# Varying an antibody against a DUF4258 protein

Our target is a DUF4258 domain-containing protein from Eubacteriales: MNELTLEQIISLATNTANIVMSAHANKQCLKREINAEDILETLLKGSIIEQYPTDFPFPSCLMLGFTSKHKPMHVCCAIGDNKLWIITAYYPTEEKWESDYKTRKAVKNNDLFIL

We start from this antibody Fv, numbered sequentially along each chain: VH: QVQLQESGPGLVKPSQTLSLTCSFSGFSADDEMVRLGWIRQPSGKGLEWLAYILHEDQTAYNPSLKSRLTISKDTSKNQVSLKITSVTAADTAVYFCARRELGVDDYWGQGTLVTVSS VL: DIQMTQSTSSLSASVGDRVTITCRASQRISNQLAWYQQKPGKAVKLLIYYASHLLSGVPSRFSGSGSGTDYTLTISSLQQEDFATYFCQQHYNHPLTFGQGTKLEIK

Predicted starting complex, target first:
Amino acid sequence: MNELTLEQIISLATNTANIVMSAHANKQCLKREINAEDILETLLKGSIIEQYPTDFPFPSCLMLGFTSKHKPMHVCCAIGDNKLWIITAYYPTEEKWESDYKTRKAVKNNDLFIL
Amino acid sequence: QVQLQESGPGLVKPSQTLSLTCSFSGFSADDEMVRLGWIRQPSGKGLEWLAYILHEDQTAYNPSLKSRLTISKDTSKNQVSLKITSVTAADTAVYFCARRELGVDDYWGQGTLVTVSS
Amino acid sequence: DIQMTQSTSSLSASVGDRVTITCRASQRISNQLAWYQQKPGKAVKLLIYYASHLLSGVPSRFSGSGSGTDYTLTISSLQQEDFATYFCQQHYNHPLTFGQGTKLEIK
């Protein structure tokens, strides 16, 4: 399992028994007013916007989807042990993301990010 | 500014437990996109991932060393720690603390040398 | 475990040179390869993952390529700040493993 695909994510998410959310992830989503239905909609109908193939212990990716109220939402998930692990979900802001919510804003501080 | 600083004993005798501490600043320990962990580099050899710890204290260990490793985190002190039991000369290495923020960057500390010698 | 081999431990070059660093895996890794930069006294930095994907903020003079078991990191026009040790890492299977590194030195 290396780079995640929409086919893999959809295949697992079609049976919600394959989706793992920790008590912490549930608590954070409640705090952020994100319901499980919007996460599932993102998994089934959203798009992969970033890949994290060096994530540990399993590769992960960031998905963009939209809530029933048309609000952009990000879901970070991993695939391992035939499970779809929900790492986090949040509403992206324009502080870090362009208005498409899939392109990161340019980094201006060279000393922190390269070389 | 992200900073990571390793602290260790310098010299450890064989069969003892090696304890390492990494003090960090400049980022939130509660961020679910952040991974904290330890990597080592024996002299003249490649890098070896040892352990990671996630926000919820989920841990992942290098399987070849798993029985001897313990990683832990103290969010109130901004510290992540590693213990290696029953050390031998093969555990002599520079030990790095590292932070990964998914999609952004990796930051590694400067490293701390630990020598296992009688 | 998947072994990663960087057959060249040290490489001498001048500013402005095009530099190629190679890495070989002990089995096919489906482009699941990362490149790291290590400078004395500085934090180690991830440059490239999935063989060719540059992280945000990495200068465009860095590129990665390869497939199967053979991968390369290329610096198209070497700058003073690029003198460092470069490591490859496979991220295909756990445990994640690194090459021994290639030190890029001033000629």
């Amino acid at each position: 399992m290396n780079e995640l695909t929409l086919e893999q994510i959809i295949s697992l998410a079609t049976n919600t028994a394959n989706i793992v959310m920790s008590a912490h992830a549930n608590k954070q989503c409640l705090k952020r007013e994100i319901n499980a239905e919007d996460i599932l909609e993102t998994l089934l109908k959203g798009s992969i916007i970033e890949q994290y193939p060096t994530d540990f212990p399993f590769p992960s990716c960031l998905m963009l989807g939209f809530t029933s109220k048309h609000k952009p939402m990000h879901v970070c998930c991993a695939i391992g042990d035939n499970k779809l692990w929900i790492i986090t979900a949040y509403y992206p802001t324009e502080e870090k993301w362009e208005s498409d919510y899939k392109t990161r804003k340019a980094v201006k501080n060279n000393d922190l990010f390269i070389l | 500014q992200v900073q990571l600083q390793e602290s260790g004993p310098g010299l450890v005798k064989p069969s003892q437990t090696l304890s390492l501490t990494c003090s960090f600043s400049g980022f939130s320990a509660d961020d679910e996109m952040v991974r904290l962990g330890w990597i080592r580099q024996p002299s003249g050899k490649g890098l070896e991932w040892l352990a990671y710890i996630l926000h919820e204290d989920q841990t992942a260990y290098n399987p070849s060393l798993k029985s001897r490793l313990t990683i832990s985190k103290d969010t109130s002190k901004n510290q992540v720690s590693l213990k290696i039991t029953s050390v031998t000369a093969a555990d002599t290495a520079v030990y790095f603390c590292a932070r990964r923020e998914l999609g952004v960057d990796d930051y590694w500390g400067q490293g701390t040398l630990v020598t296992v010698s009688s | 475990d998947i072994q990663m081999t960087q057959s060249t431990s040290s490489l001498s070059a001048s500013v402005g040179d095009r530099v190629t660093i190679t890495c070989r895996a002990s089995q096919r890794i489906s482009n699941q390869l990362a490149w790291y930069q290590q400078k004395p006294g500085k934090a180690v930095k991830l440059l490239i993952y999935y063989a060719s994907h540059l992280l945000s903020g990495v200068p465009s003079r860095f590129s990665g390529s390869g497939s199967g078991t053979d991968y390369t990191l290329t610096i198209s026009s070497l700058q003073q700040e690029d003198f460092a040790t470069y490591f490859c890492q496979q991220h295909y299977n756990h445990p994640l493993t690194f090459g021994q590194g290639t030190k890029l030195e001033i000629k």

Every structure and binding effect here is a model's prediction, and experiments might show something different.

## Trial 1: Heavy E56Q

We begin in CDR-H2, where heavy Glu56 hydrogen-bonds to target Ser22 and rests against target His24. The predicted verdict on E56Q is an equivalent binder, so the starting design remains our template, the best design so far.

Glutamine holds neither contact, but the antibody shifts and finds others, including a hydrogen bond from light Ser56 to target Glu98. These may offset the loss.

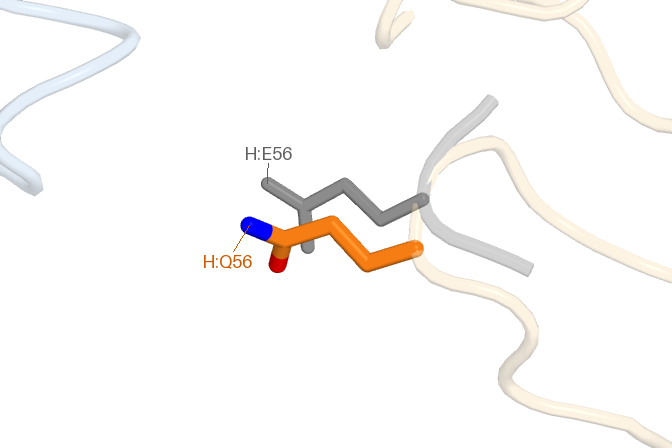
Heavy E56Q, with the old side chain gray and the new one orange; target residues would be blue, but none is close enough to draw. Dashes in these pictures mark polar contacts in a single prediction; the discussion ignores those that don't recur across predictions.

## Trial 2: Light H91S

Light His91, in CDR-L3, only grazes target Pro53 and Thr54. With H91S we get a gain in predicted affinity, and this variant becomes the template.

Ser91 makes a backbone hydrogen bond to target Thr54, and in the shifted pose light Tyr49 meets target Arg104. The smaller side chain probably lets the main chain approach.

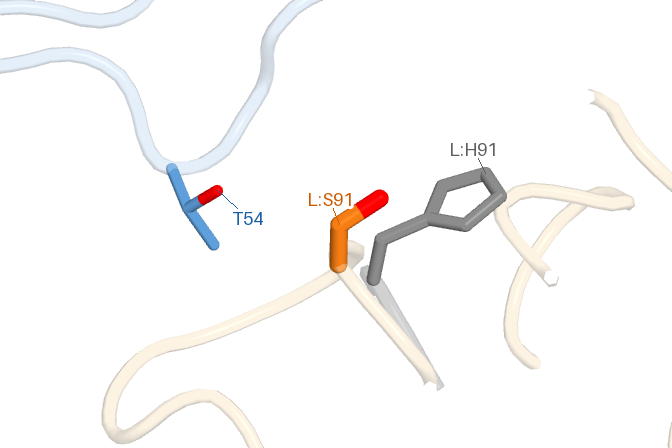
Light H91S beside target Thr54, with the old binder overlaid on the new pose.

## Trial 3: Heavy A60G

Heavy Ala60, in CDR-H2, sits against target Phe56. What A60G does, basically, is leave predicted binding as it was, so we keep alanine.

Without the methyl group, that contact fades. The pose adjusts and heavy Met33 picks up target Tyr52 and Cys76, perhaps compensating.

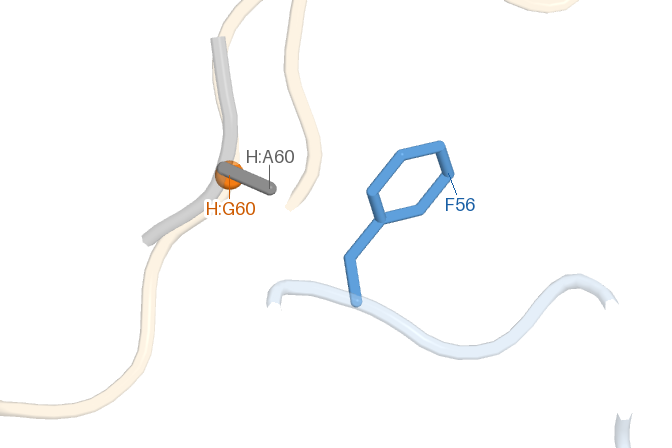
Heavy A60G with target Phe56.

## Trial 4: Light L54G

Light Leu54, in CDR-L2, has no lasting contact with the target. So here's the deal with L54G: it is predicted to bind about the same, and the template stays.

Glycine makes no stable contact either, suggesting that this side chain contributes little to the interface.

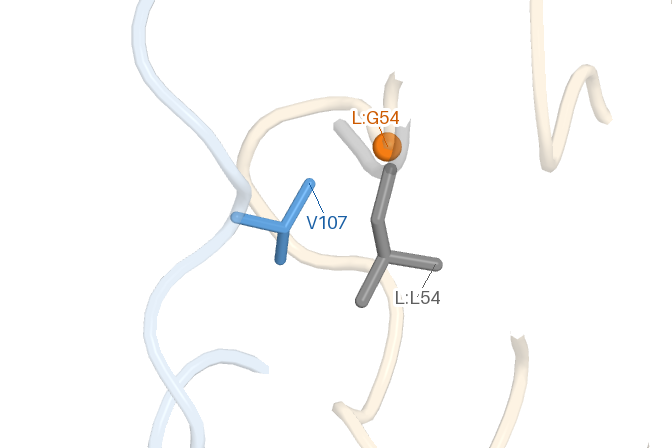
Light L54G with target Val107.

## Trial 5: Light S56T

Nearby, light Ser56 hydrogen-bonds to target Glu98, touches target Lys105, and pairs its backbone with those of target Arg104 and Ala106. For S56T, the computed verdict is a tie, and serine stays.

Threonine still reaches all these partners, probably because it keeps the hydroxyl and its extra methyl finds room.

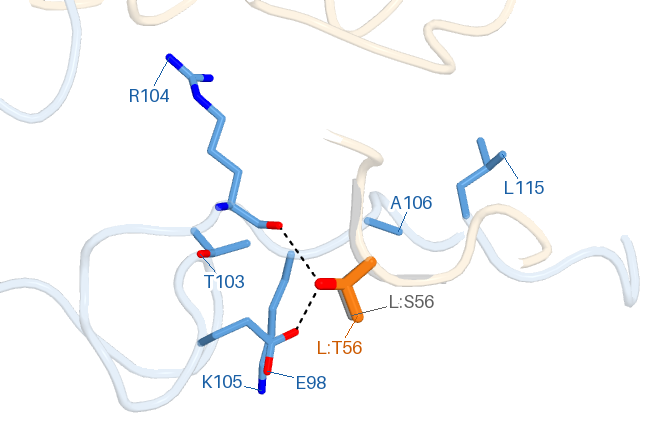
Light S56T among target Glu98, Arg104, Lys105 and Ala106.

## Trial 6: Heavy L102P

Now to CDR-H3. Heavy Leu102 lies against target Tyr52 and Leu62, with backbone hydrogen bonds to target Tyr52 and Arg104. L102P brings a large loss of predicted affinity, and we set it aside.

Proline retains only the packing against target Tyr52, and the pose moves. Its ring restricts the backbone, which may force this loop into an unsuitable shape.

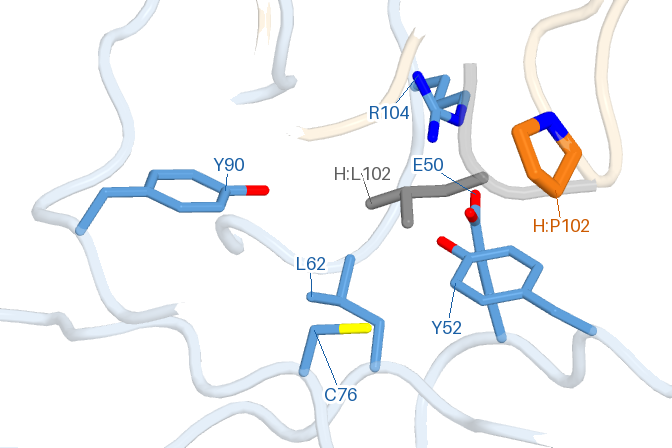
Heavy L102P with target Tyr52, Leu62, Arg104 and their neighbours.

## Trial 7: Heavy Y107W

Further along CDR-H3, heavy Tyr107 leans on target Val107. Y107W essentially leaves modelled binding where it was, so the template holds.

Tryptophan keeps that contact and also reaches target Asn109. There seems to be room for a larger ring, but little reward.

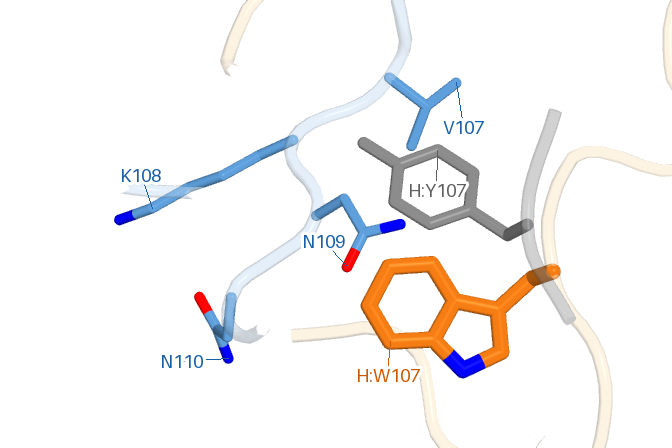
Heavy Y107W beside target Val107 through Asn110.

## Trial 8: Light Y92Q

Light Tyr92, in CDR-L3, brushes the target's amino terminus and its Pro53 and Thr54. Here's the story with Y92Q: expected binding is about the same, and we keep tyrosine.

Gln92 makes a backbone hydrogen bond to target Asn2. The aromatic ring appears dispensable here.

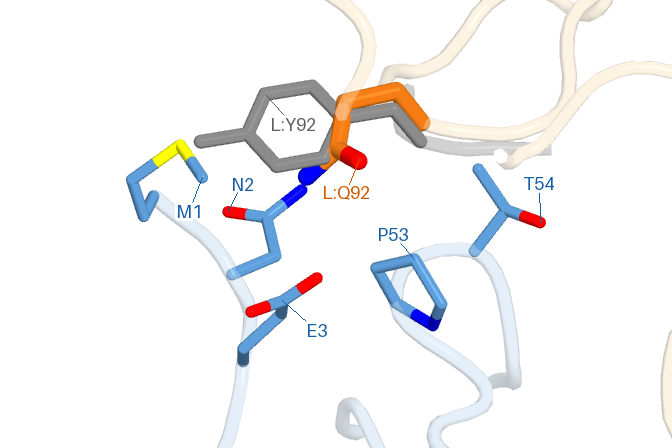
Light Y92Q with target Met1, Asn2, Glu3, Pro53 and Thr54.

## Trial 9: Heavy Y107F

We return to heavy Tyr107, against target Val107, and remove its hydroxyl with Y107F. The predicted verdict is an equivalent binder, with no change of template.

Phenylalanine preserves the contact. Taken with tryptophan, this suggests that the choice among these aromatic rings hardly matters.

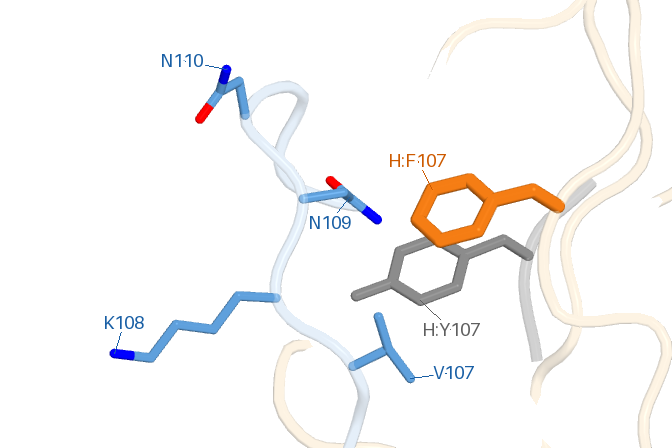
Heavy Y107F beside target Val107 through Asn110.

## Trial 10: Heavy Y52R

Heavy Tyr52, in CDR-H2, presses against target Phe56. Y52R leads to a loss of predicted affinity, so tyrosine stays.

Arginine gives up that packing and hydrogen-bonds to the backbone of target Thr54. A flexible, charged side chain is probably a poor substitute for a ring beside the nonpolar phenylalanine.

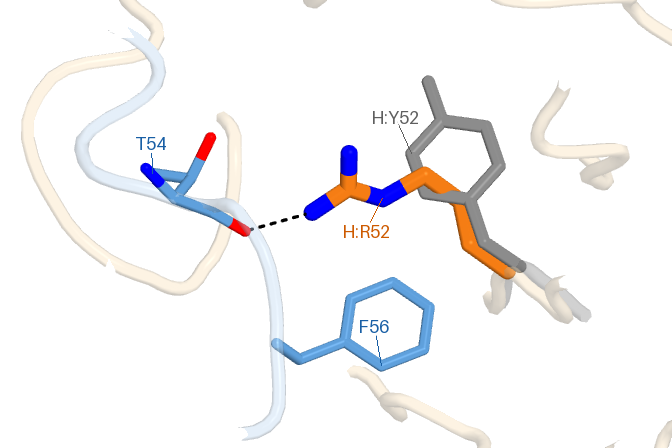
Heavy Y52R with target Thr54 and Phe56.

## Trial 11: Heavy T59W

Heavy Thr59, also in CDR-H2, only skims target Phe56. What T59W does to predicted binding is next to nothing, and we don't carry it forward.

Tryptophan's contact is just as faint, so its added bulk may point away from the target.

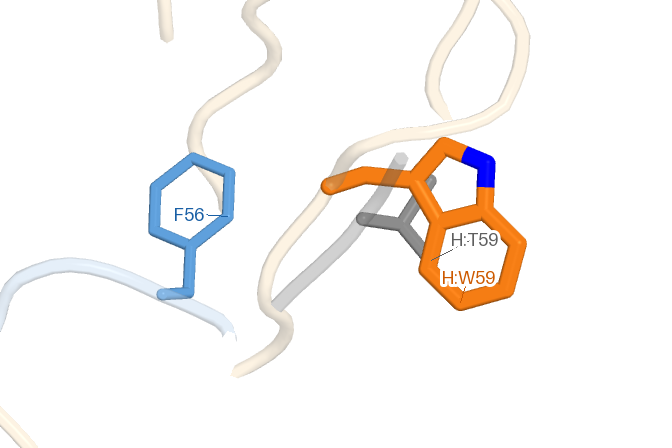
Heavy T59W with target Phe56.

## Trial 12: Heavy L102A

Recall heavy Leu102, with its packing against target Tyr52 and Leu62 and its backbone bonds to target Tyr52 and Arg104. So here's the deal with L102A: it is predicted to bind better, and it joins light H91S in the template.

Alanine only brushes target Glu50, Tyr52 and Arg104, so local contacts don't explain the gain. Elsewhere, heavy Glu32 meets target Gln28, and heavy Met33 trades target Tyr90 for Cys76. Perhaps a small residue without proline's constraint lets the neighbouring loop settle.

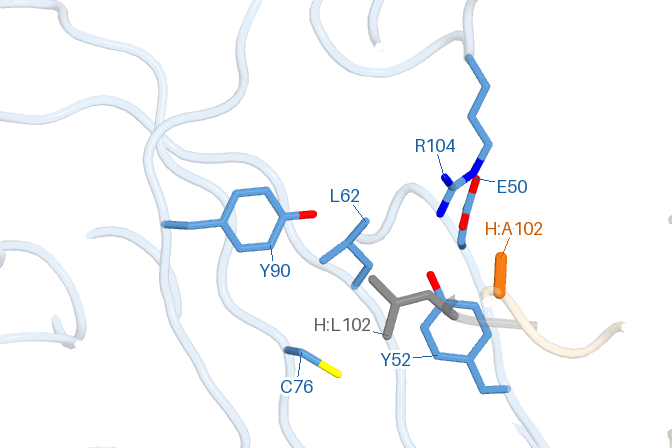
Heavy L102A with target Glu50, Tyr52, Leu62, Arg104 and their neighbours.

## Trial 13: Light N93H

In CDR-L3, light Asn93 hydrogen-bonds to target Asn2. The modelled verdict on N93H is a draw, so asparagine remains.

Histidine loses the bond and just grazes target Asn2 and Thr54. That bond seems to be worth little, as is common where water can substitute.

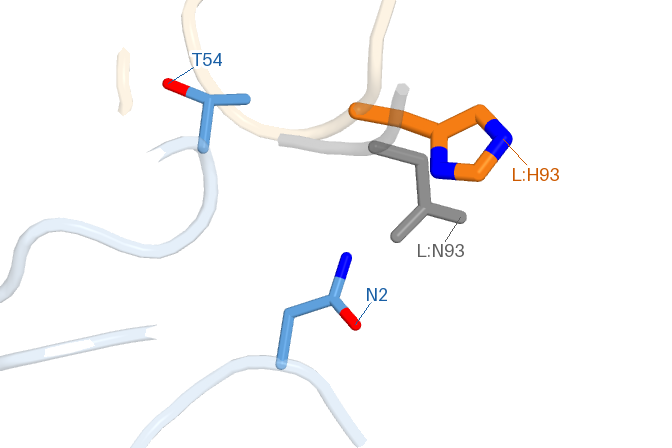
Light N93H with target Asn2 and Thr54.

## Trial 14: Heavy I53W

Heavy Ile53, in CDR-H2, makes only glancing contact with target Phe56. With I53W, predicted affinity falls, and the template stands.

Tryptophan finds no steady partner. The pose shifts, and despite new contacts elsewhere, heavy Arg35 and Tyr52 both lose target Phe56. The bulky replacement probably disturbs how its neighbours are presented.

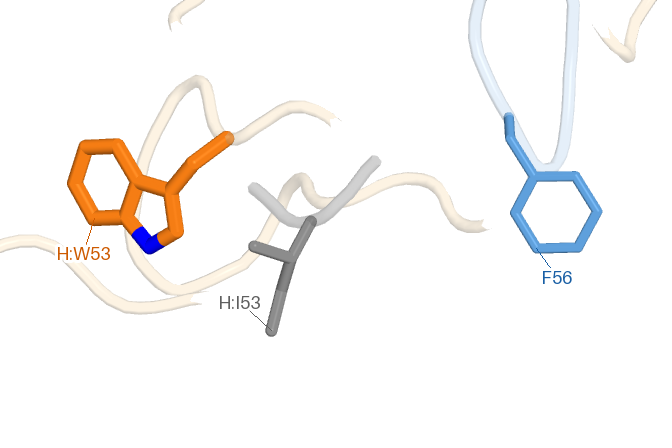
Heavy I53W with target Phe56.

## Trial 15: Heavy R100Y

Heavy Arg100, in CDR-H3, scarcely reaches target Thr54. What R100Y does is sharply reduce predicted binding, so we keep arginine.

Tyrosine actually gains a hydrogen bond to target Thr54, while the pose moves and heavy Leu54 leaves target Phe56. These contacts hardly explain so large a drop; arginine may help support the loop's shape.

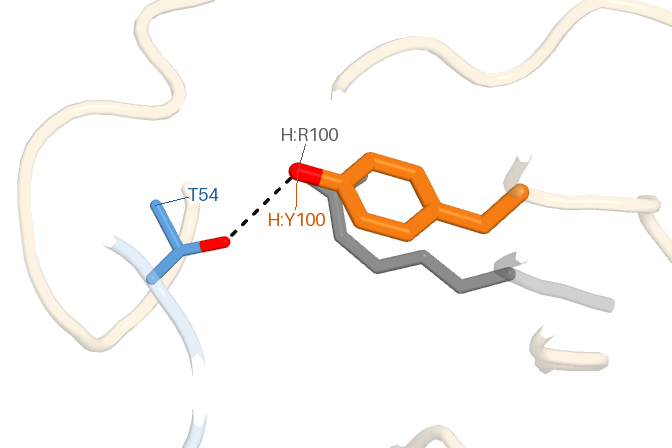
Heavy R100Y with target Thr54.

## Trial 16: Heavy L54N

Heavy Leu54, in CDR-H2, rests on target Phe56. Here's the story with L54N: it is predicted to bind far better, and it enters the template.

Asparagine still lies against target Phe56, and light Tyr92 gains contact with target Glu3. That is too little to account for the effect. Asparagine often suits turns, so it might stabilize this loop, but that is conjecture.

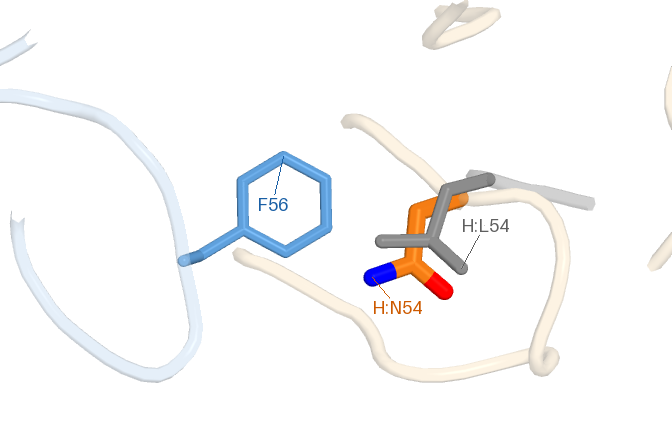
Heavy L54N with target Phe56.

## Trial 17: Heavy R35Q

Heavy Arg35, in CDR-H1, forms a salt bridge with target Asp55 and touches target Phe56. For R35Q, the predicted verdict is an equivalent binder, and arginine stays.

Glutamine loses the bridge but keeps the packing. A new hydrogen bond from heavy Arg100 to target Thr54 may help cover the loss.

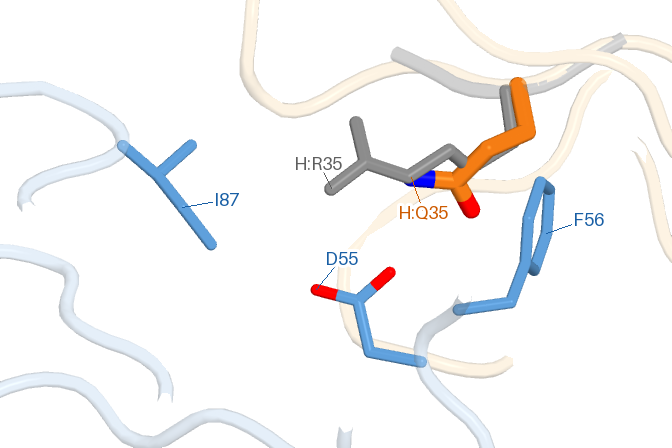
Heavy R35Q with target Asp55, Phe56 and Ile87.

## What this target wants

The best design carries light H91S + heavy L102A + heavy L54N. Its interface is confidently modelled, and it is predicted to bind far better than the start.

Here is its sequence: VH: QVQLQESGPGLVKPSQTLSLTCSFSGFSADDEMVRLGWIRQPSGKGLEWLAYINHEDQTAYNPSLKSRLTISKDTSKNQVSLKITSVTAADTAVYFCARREAGVDDYWGQGTLVTVSS VL: DIQMTQSTSSLSASVGDRVTITCRASQRISNQLAWYQQKPGKAVKLLIYYASHLLSGVPSRFSGSGSGTDYTLTISSLQQEDFATYFCQQSYNHPLTFGQGTKLEIK

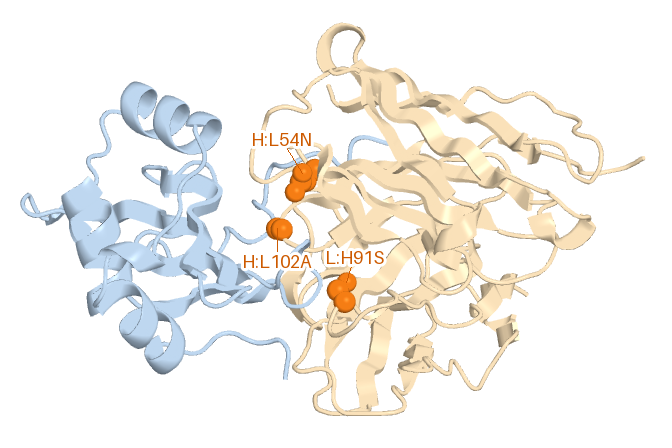
The whole final complex, with the target pale blue, the binder pale orange and the replaced side chains as orange spheres.

So what do we take home? The predictions favor a binder that surrounds the target loop from Thr54 to Phe56. Heavy Arg35, Tyr52, Asn54 and Ala60 gather around the phenylalanine, while light Ser91, His94 and Leu96 hold the threonine. Alongside, heavy Glu32 forms a salt bridge with target Arg32, and heavy Met33 covers target Tyr52 and Cys76, although no trial tests those two binder positions.

The favored side chains are an aromatic ring at heavy 52, asparagine at heavy 54, arginine at heavy 100, and small residues at light 91 and heavy 102. Heavy 107 accepts each aromatic ring tried, and the polar contacts at heavy 35, heavy 56 and light 93 look negotiable.

The predictions argue against proline at heavy 102, tyrosine at heavy 100, arginine at heavy 52 and tryptophan at heavy 53. Preserving loop shape and the packing around target Phe56 appears to matter more than adding bulk or one more hydrogen bond.